Design review of a nanobody against an actinomycete methyltransferase domain

The starting design was a 114-residue nanobody (VHH), modelled against a methyltransferase type 11 domain-containing protein from Actinomycetes. The structures were computed, and every effect on binding reported here came from calculation rather than experiment.

Target sequence: MATLDDLGVPDRSVSGILAWYSIIHTAPEDVPGILGEFARCLPDGGSLLLGIFEGARVEPFPHAVTTAYFWSVEEISQRLADAGFRVEATESRVDPGNRPHAALRARRVHLDK

Starting nanobody: QVQLVESGGGLVQAGGSLRLSCAASGSIGRIFYTGWYRQAPGKQRELVAAINSLGRTFYADSVKGRFTLSRDNAKNTVYLQMNSLKPEDTAVYYCNVETLRDYWGQGTQVTVSS

Co-folded model of the target and the binder:
């Protein structure tokens, strides 16, 4: 069984990862481990597309059957940069009647440390 | 208003060295990466070296062991020491500071003659 922090594939073995709302229920302190696993799986220049609920800050809210989290683009971009991703594009959208969301497109950059 | 001021480019013989610098001024915001890209004629711009806010560095394979990126946080300045230069290092070098938006320098020409 694979989890977001252990995808069960070799290092640098996939060319892209689509994480569309896959971390919205992950506690913020656990997100670095998940991004680290995404980073492990991608070669240099590999792509990550991440979809999140966007807010002014990282904060919890009730969603479906459990807690979800809003993220600001700045805070998730920091976590991505820490994990060895460069954010190339962001798109924020607020549709009437829906929660705000953002998409981030990032590329893997293998850092020496 | 953010400004990136680049210096240090020029003409050098193969085997020589240059040191590029890039000083950032203004209200730049939270920095995720600072570094250098280069673009040779007819080629796409490529990442040469970068450093994130944790101090971790990246170098393109073609420059590893020859180029060294360093940062002076007190001066908001990043340096690229380029040693053992080769003709294939000839390009316009661009300073980049990545925040929620990218800031770019004007570019500085580096020409390495054989």
């Amino acid at each position: 069984m694979a989890t977001l922090d252990d995808l069960g594939v070799p290092d640098r073995s996939v060319s892209g990862i689509l994480a569309w709302y896959s971390i919205i229920h992950t506690a913020p302190e656990d997100v670095p481990g998940i991004l680290g696993e995404f980073a492990r799986c991608l070669p240099d220049g590999g792509s990550l597309l991440l979809g999140i609920f966007e807010g002014a800050r990282v904060e919890p809210f009730p969603h479906a059957v459990t807690t979800a989290y809003f993220w600001s683009v700045e805070e998730i971009s920091q976590r991505l940069a820490d994990a060895g991703f460069r954010v190339e594009a962001t798109e924020s959208r607020v549709d009437p009647g829906n929660r705000p969301h953002a998409a981030l497109r990032a590329r893997r950059v293998h850092l020496d440390k | 208003q953010v400004q990136l001021v680049e210096s240090g480019g020029g003409l050098v013989q193969a085997g020589g060295s240059l040191r590029l610098s890039c000083a950032a001024s203004g209200s730049i915001g939270r920095i995720f990466y600072t570094g250098w890209y280069r673009q040779a004629p007819g080629k796409q711009r490529e990442l040469v070296a970068a450093i994130n806010s944790l101090g971790r560095t990246f170098y393109a394979d073609s420059v590893k062991g020859r180029f060294t990126l360093s940062r002076d946080n007190a001066k908001n300045t990043v340096y690229l020491q380029m040693n053992s230069l080769k003709p294939e290092d000839t390009a316009v070098y661009y300073c980049n500071v990545e925040t929620l938006r990218d800031y770019w320098g004007q570019g500085t020409q580096v020409t390495v003659s054989s």

Residues are numbered sequentially along each chain, not by an antibody scheme. The nanobody sat across a target helix (Val73 to Asp82), the following strand (Phe85 and Arg86) and a loop near the C terminus (Val109 to Lys113). CDR1 lay along the helix and reached the strand, CDR2 spanned the helix end and the loop, and CDR3 touched both helix and strand. Framework Tyr37 hydrogen-bonded to the target's Arg86.

Each step mutated the best design so far, called the reference, and was compared with it. Mutations were carried forward only when a variant became the reference.

Step 1. E98Q and L100F, both in CDR3, gave a variant that seemed in the model to bind far less strongly than the reference. Glu98 had formed a salt bridge with the target's Arg86, and Leu100 had packed against its Val73 and Glu74. The variant could not be placed reliably. Losing the charge or crowding the helix with a ring could each have been responsible.

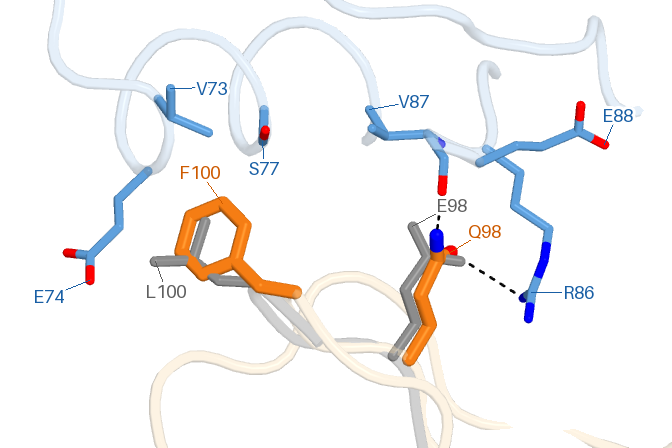
E98Q and L100F near target Val73, Glu74 and Arg86, with old side chains gray, new ones orange and target residues blue. These views use one predicted model apiece and draw its polar contacts as dashes; the discussion ignores those that don't recur across predictions.

Step 2. The F32Y, Y33N, L54G variant, set against the reference, was a far weaker predicted binder. In CDR1, Phe32 had rested on the target's Glu74, Ser77, Gln78 and Ala81. Tyr33 had covered target Ala81, Phe85 and Arg86, hydrogen-bonding to the backbone of the first two, while Leu54 in CDR2 had leaned on Asp82. No dependable pose emerged, perhaps because asparagine and glycine removed so much packing surface.

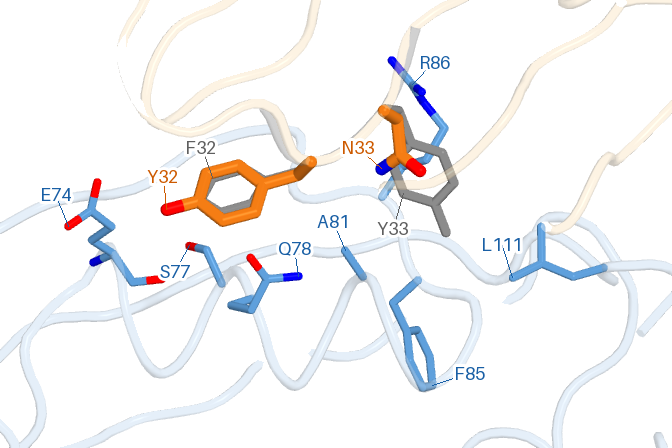
Y33N and F32Y, overlaid on the earlier pose, near target Gln78, Ala81, Phe85 and Arg86.

Step 3. F32E with F58L probably bound much worse, according to the prediction. Phe58 in CDR2 had packed on the target's Val109, and leucine kept that position hydrophobic. Glutamate at 32, however, replaced a ring with a negative charge beside target Glu74. Repulsion may explain the uncertain placement, though neither mutation was isolated.

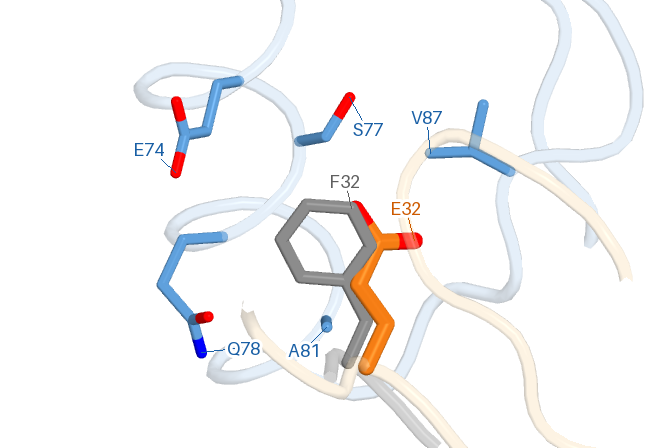
F32E near target Glu74, Ser77, Gln78 and Ala81.

Step 4. R30K with G55R appeared, by calculation, to bind far more weakly. Arg30 in CDR1 had paired with the target's Glu75 and packed on Glu74 and Gln78; Gly55 in CDR2 had no lasting contact. The model found no convincing arrangement. Lysine keeps the charge but lacks arginine's flat, multiply hydrogen-bonding tip, and replacing glycine may have strained CDR2.

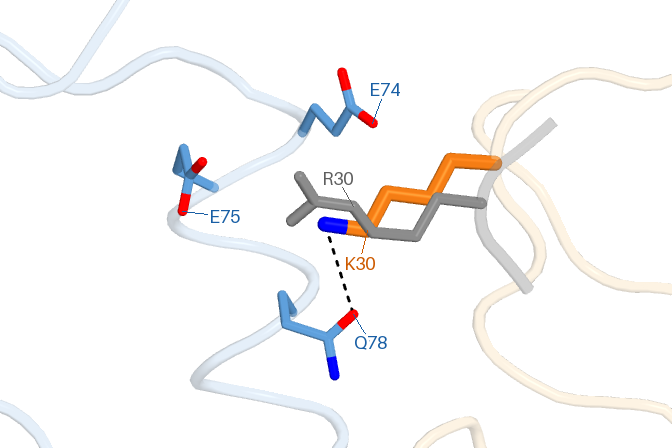
R30K near target Glu74, Glu75 and Gln78.

Step 5. Compared with the reference, F32Y, N52I and L54A made a much weaker binder in the model, with no settled pose. Asn52 in CDR2 had hydrogen-bonded to the backbone of target Ala81, which an isoleucine side chain cannot do. Alanine offered target Asp82 less surface than Leu54 had, and position 32 gained a hydroxyl beside the helix. Their effects could not be separated.

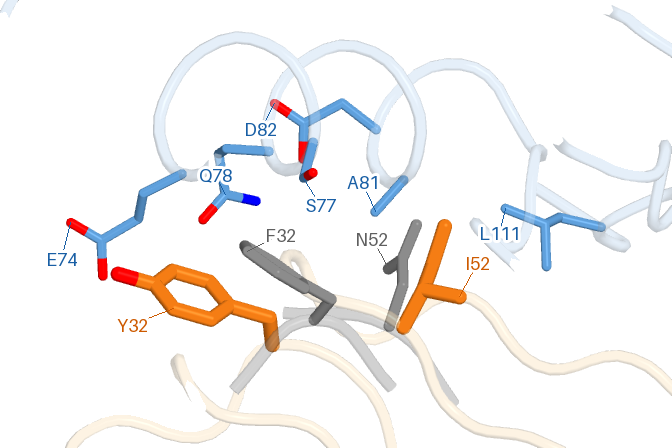
F32Y and N52I, overlaid on the earlier pose, near target Gln78, Ala81 and Asp82.

Step 6. N96V alone was predicted to bind far worse. Asn96, at the base of CDR3, had only grazed the target's Arg86, so its contacts did not explain why the pose became unreliable. Its polar amide may have supported the loop or the neighbouring side chains that held that arginine.

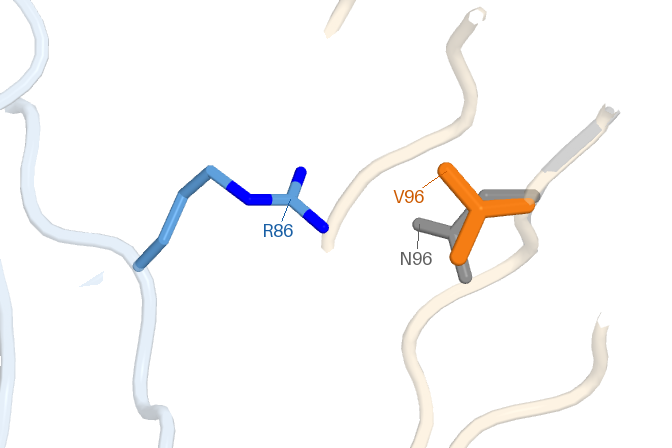
N96V, overlaid on the earlier pose, beside target Arg86.

Step 7. The Y33Q variant seemed, as modelled, to bind much less strongly, and its position on the target was uncertain. Glutamine can donate hydrogen bonds, but it probably could not reproduce how the tyrosine ring filled the space by target Ala81, Phe85 and Arg86 while presenting a hydroxyl to the backbone. As a single mutation, it pointed directly to the importance of Tyr33.

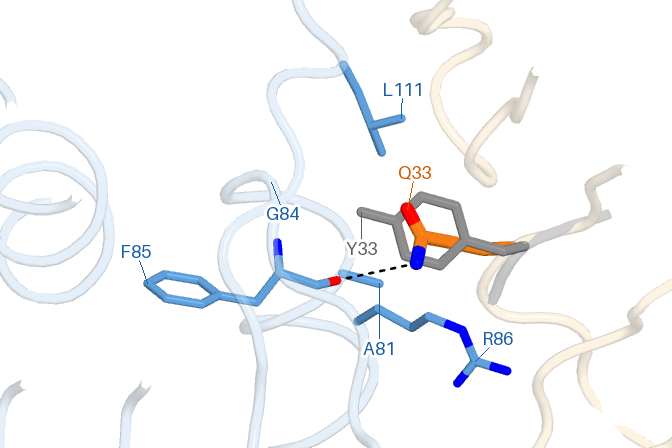
Y33Q near target Ala81, Phe85 and Arg86.

Step 8. F32Y with T57Y was a far weaker computed binder than the reference and lacked a credible pose. Thr57 in CDR2 had made a backbone-to-backbone hydrogen bond with the target's Asp112. That bond needs no particular side chain, but a large ring might have displaced it. F32Y had now appeared in three unfavorable variants, though never alone.

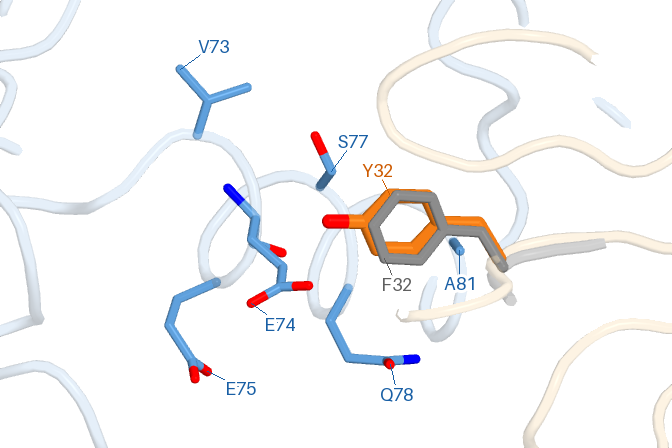
F32Y, overlaid on the earlier pose, near target Glu74, Ser77, Gln78 and Ala81.

Step 9. F32D, Y33L and T57M together were expected to bind much worse. Both CDR1 rings were gone: aspartate brought a negative charge toward the acidic target helix, and leucine had no hydroxyl for the backbone of target Ala81 and Phe85. Methionine also changed the residue bonded to target Asp112. Any of these might have left the complex so poorly defined.

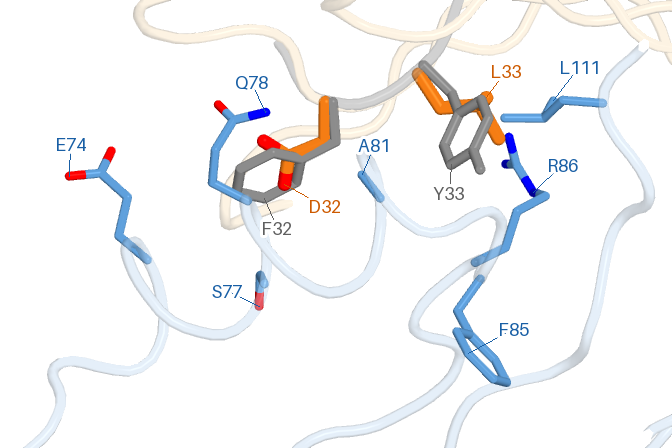
Y33L and F32D, overlaid on the earlier pose, near target Glu74, Ala81, Phe85 and Arg86.

Step 10. F32L with R56N seemed to bind far less strongly in the calculation, which gave no trustworthy placement. Arg56 in CDR2 had lain against the target's Leu111 and Lys113, and asparagine shortened its reach. Leucine kept position 32 hydrophobic but may have covered the helix less well than a flat ring.

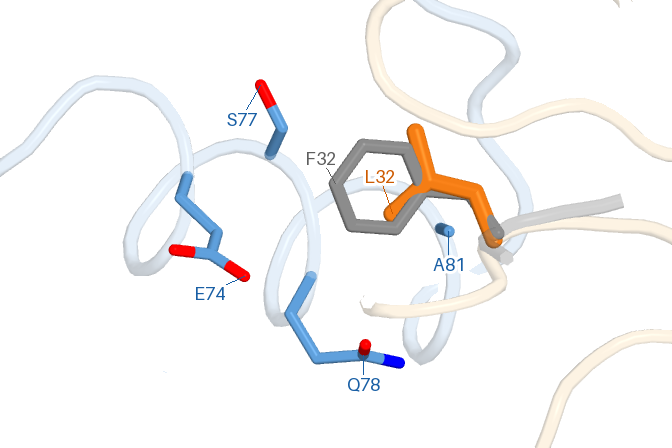
F32L near target Glu74, Ser77, Gln78 and Ala81.

Step 11. The R30H, N52Y, R56E variant was, next to the reference, a much weaker predicted binder. Histidine was a poor substitute in the salt bridge to target Glu75, tyrosine was bulky for the site by Ala81, and glutamate reversed a charge near Asp112. With no firm pose, these remained possible causes only.

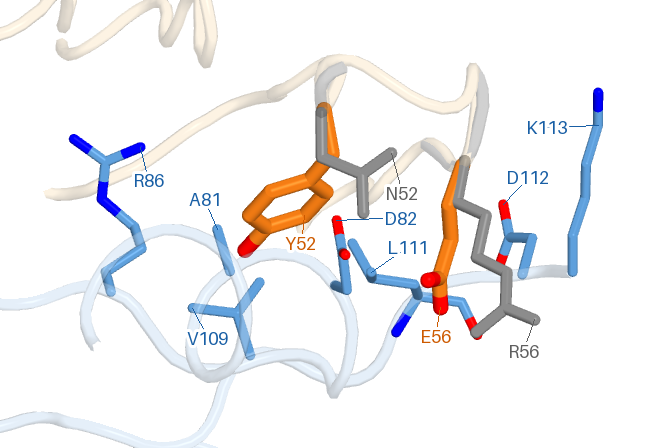
N52Y and R56E, overlaid on the earlier pose, near target Ala81, Asp82, Leu111 and Asp112.

Step 12. F58M probably bound better, by the model's estimate, and became the reference. Phe58 had touched only the target's Val109, whereas Met58 also packed on Leu111 and Arg86. The flexible, nonpolar chain presumably followed this uneven patch more closely than a rigid ring could.

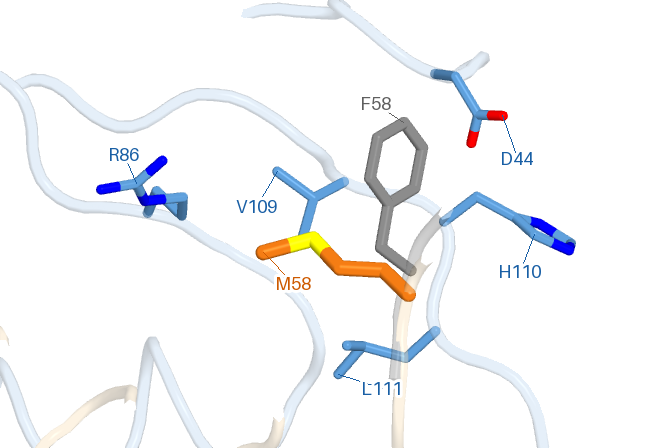
F58M near target Arg86, Val109 and Leu111.

Step 13. F32P, Y33F and L54V appeared in the prediction to bind far less strongly than the new reference, and no clear pose was found. Proline removed the ring lying on the target helix and constrained the CDR1 backbone. Phenylalanine lacked the hydroxyl for target Ala81 and Phe85, and valine had less reach toward Asp82. The cost of the hydroxyl alone stayed unknown.

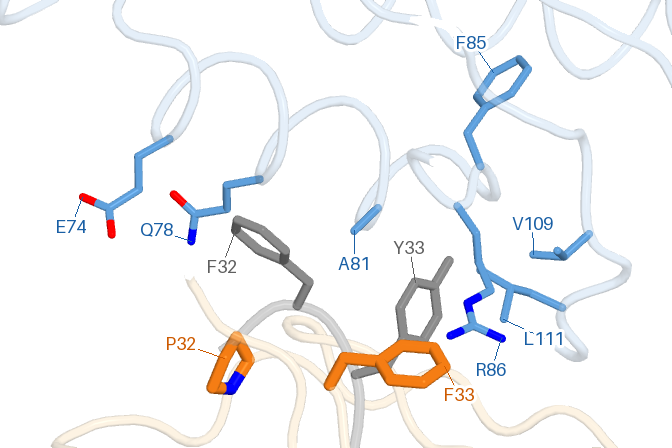
Y33F and F32P, overlaid on the earlier pose, near target Gln78, Ala81, Phe85 and Arg86.

Step 14. G29R with R56G was a stronger computed binder than the reference and replaced it. Position 29 in CDR1 made no steady contact before or after. Arg56 had by then packed on target Leu111 and hydrogen-bonded to the backbone of Asp82, while Gly56 merely brushed Leu111, Asp112 and Lys113. Arg30 also lost its packing on target Gln78, and Phe32 on Glu74. The contacts did not explain the gain; a more flexible CDR2, or a positive charge moved toward the acidic helix, might have contributed.

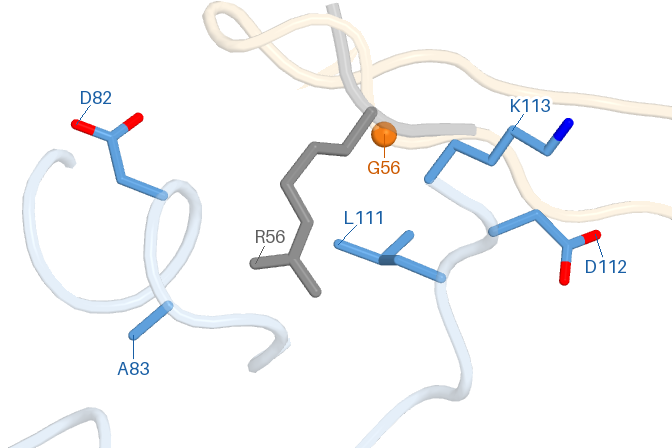
R56G near target Asp82, Leu111, Asp112 and Lys113.

Step 15. T34M, S53G and M58L were predicted to bind better and were carried forward. Position 34 in CDR1 stayed clear of the target. Ser53 in CDR2 had hydrogen-bonded to target Gln78 and Asp82, whereas Gly53 only skimmed Asp82. Leu58 retained the packing on target Val109 and Leu111, and Arg29 now reached Glu74. No one mutation could be credited, but the serine's bonds looked dispensable, and F32E became the likelier cause in step 3.

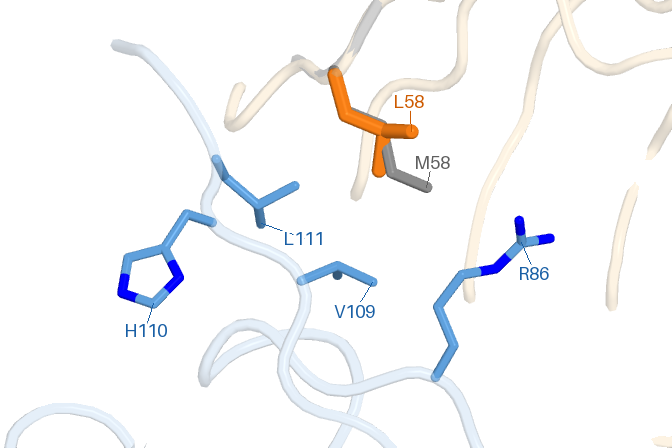
M58L near target Arg86, Val109 and Leu111.

Step 16. R30F, L54I and G56N seemed, in the model, to bind much less strongly. Phe30 packed on the target's Glu74, Glu75 and Gln78 but gave up the salt bridge to Glu75, and Arg29 lost its contact with Glu74. Ile54 still met target Asp82, and Asn56 packed on Leu111 and Lys113. The added packing, and relief from the like charge of target Arg79 near Arg30, apparently did not make up for weaker charge pairing, although the CDR2 mutations may also have cost something.

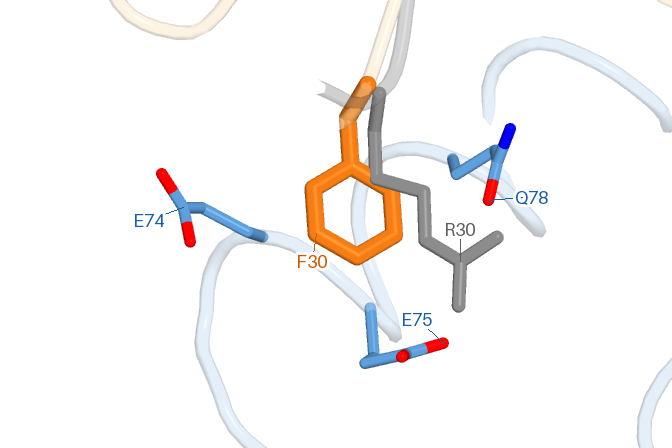
R30F near target Glu74, Glu75 and Gln78.

Step 17. The G56R, L58Y, T99S variant was a far weaker modelled binder than the reference and could not be positioned with confidence. It restored the long arginine at 56 and put a polar-tipped ring where Leu58 had met target Val109 and Leu111. Thr99 in CDR3 had made no persistent contact. Crowding at the target loop was plausible but unproven.

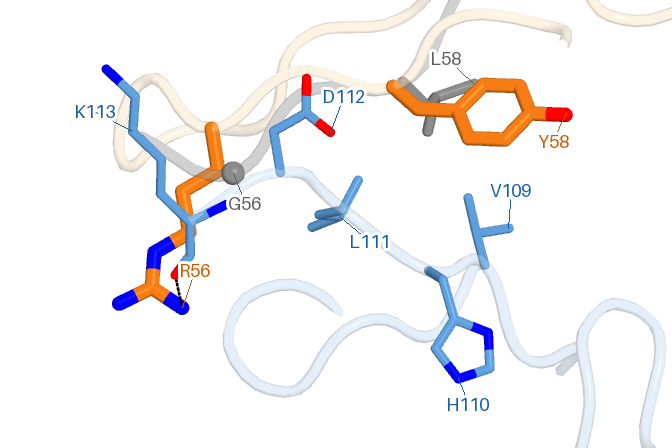
L58Y and G56R near target Val109, Leu111, Asp112 and Lys113.

Step 18. Y33W was predicted to bind worse. Trp33 kept the packing on target Ala81 and Arg86 and the hydrogen bond to the Phe85 backbone, and it added contacts with Val109 and Leu111. The nanobody's Tyr59 and Lys64 also gained a backbone hydrogen bond and a salt bridge, respectively, with target Asp112. However, the bond to the Ala81 backbone disappeared, suggesting that tyrosine's precise fit mattered more than extra surface.

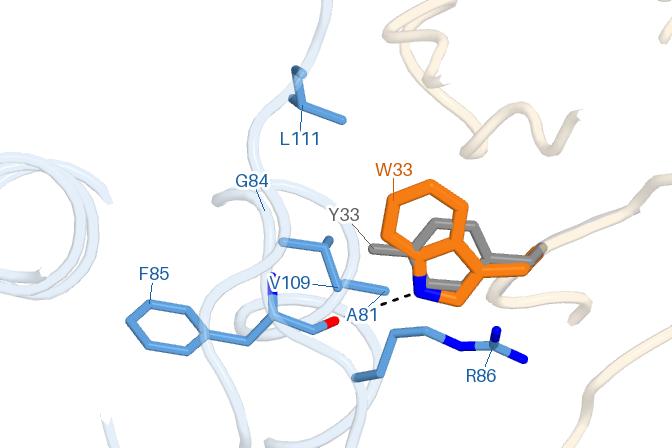
Y33W near target Ala81, Phe85, Arg86, Val109 and Leu111.

The best design was the step 15 variant, carrying G29R, T34M, S53G, R56G and F58L relative to the start. It was predicted to bind far better than the starting nanobody, with a moderately confident interface.

Final nanobody: QVQLVESGGGLVQAGGSLRLSCAASGSIRRIFYMGWYRQAPGKQRELVAAINGLGGTLYADSVKGRFTLSRDNAKNTVYLQMNSLKPEDTAVYYCNVETLRDYWGQGTQVTVSS

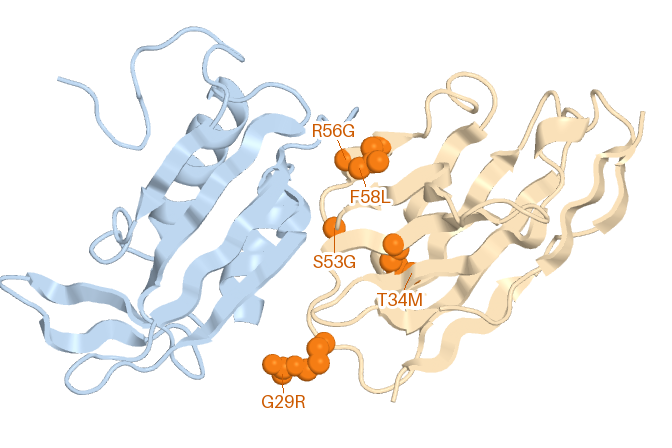
The final complex, with the target pale blue, the nanobody pale orange and side chains that differ from the start as orange spheres.

The predictions favored a binder built around Tyr33, whose ring packed on target Ala81 and Arg86 while its hydroxyl reached the backbone of Ala81 and Phe85. Phe32 covered the helix beside it, and every variant that replaced it fared far worse, though always with other mutations. The acidic helix suited arginines at 29 and 30, which formed salt bridges with target Glu74 and Glu75 in the final model. Target Arg86 was held by the binder's Glu98 and Tyr37, with Asn96 worth keeping nearby. The target's Val109 and Leu111 suited methionine or leucine at 58.

The final model also kept the binder's Asn52 and Thr57 hydrogen-bonded to the target backbone, kept Leu54 and Leu100 on the helix, and accommodated glycine at 53 and 56. The predictions argued against glutamine or tryptophan at 33 and valine at 96. On less direct evidence, they also discouraged acidic residues at 32, loss of the salt bridges, and bulky rings at 52, 57 or 58.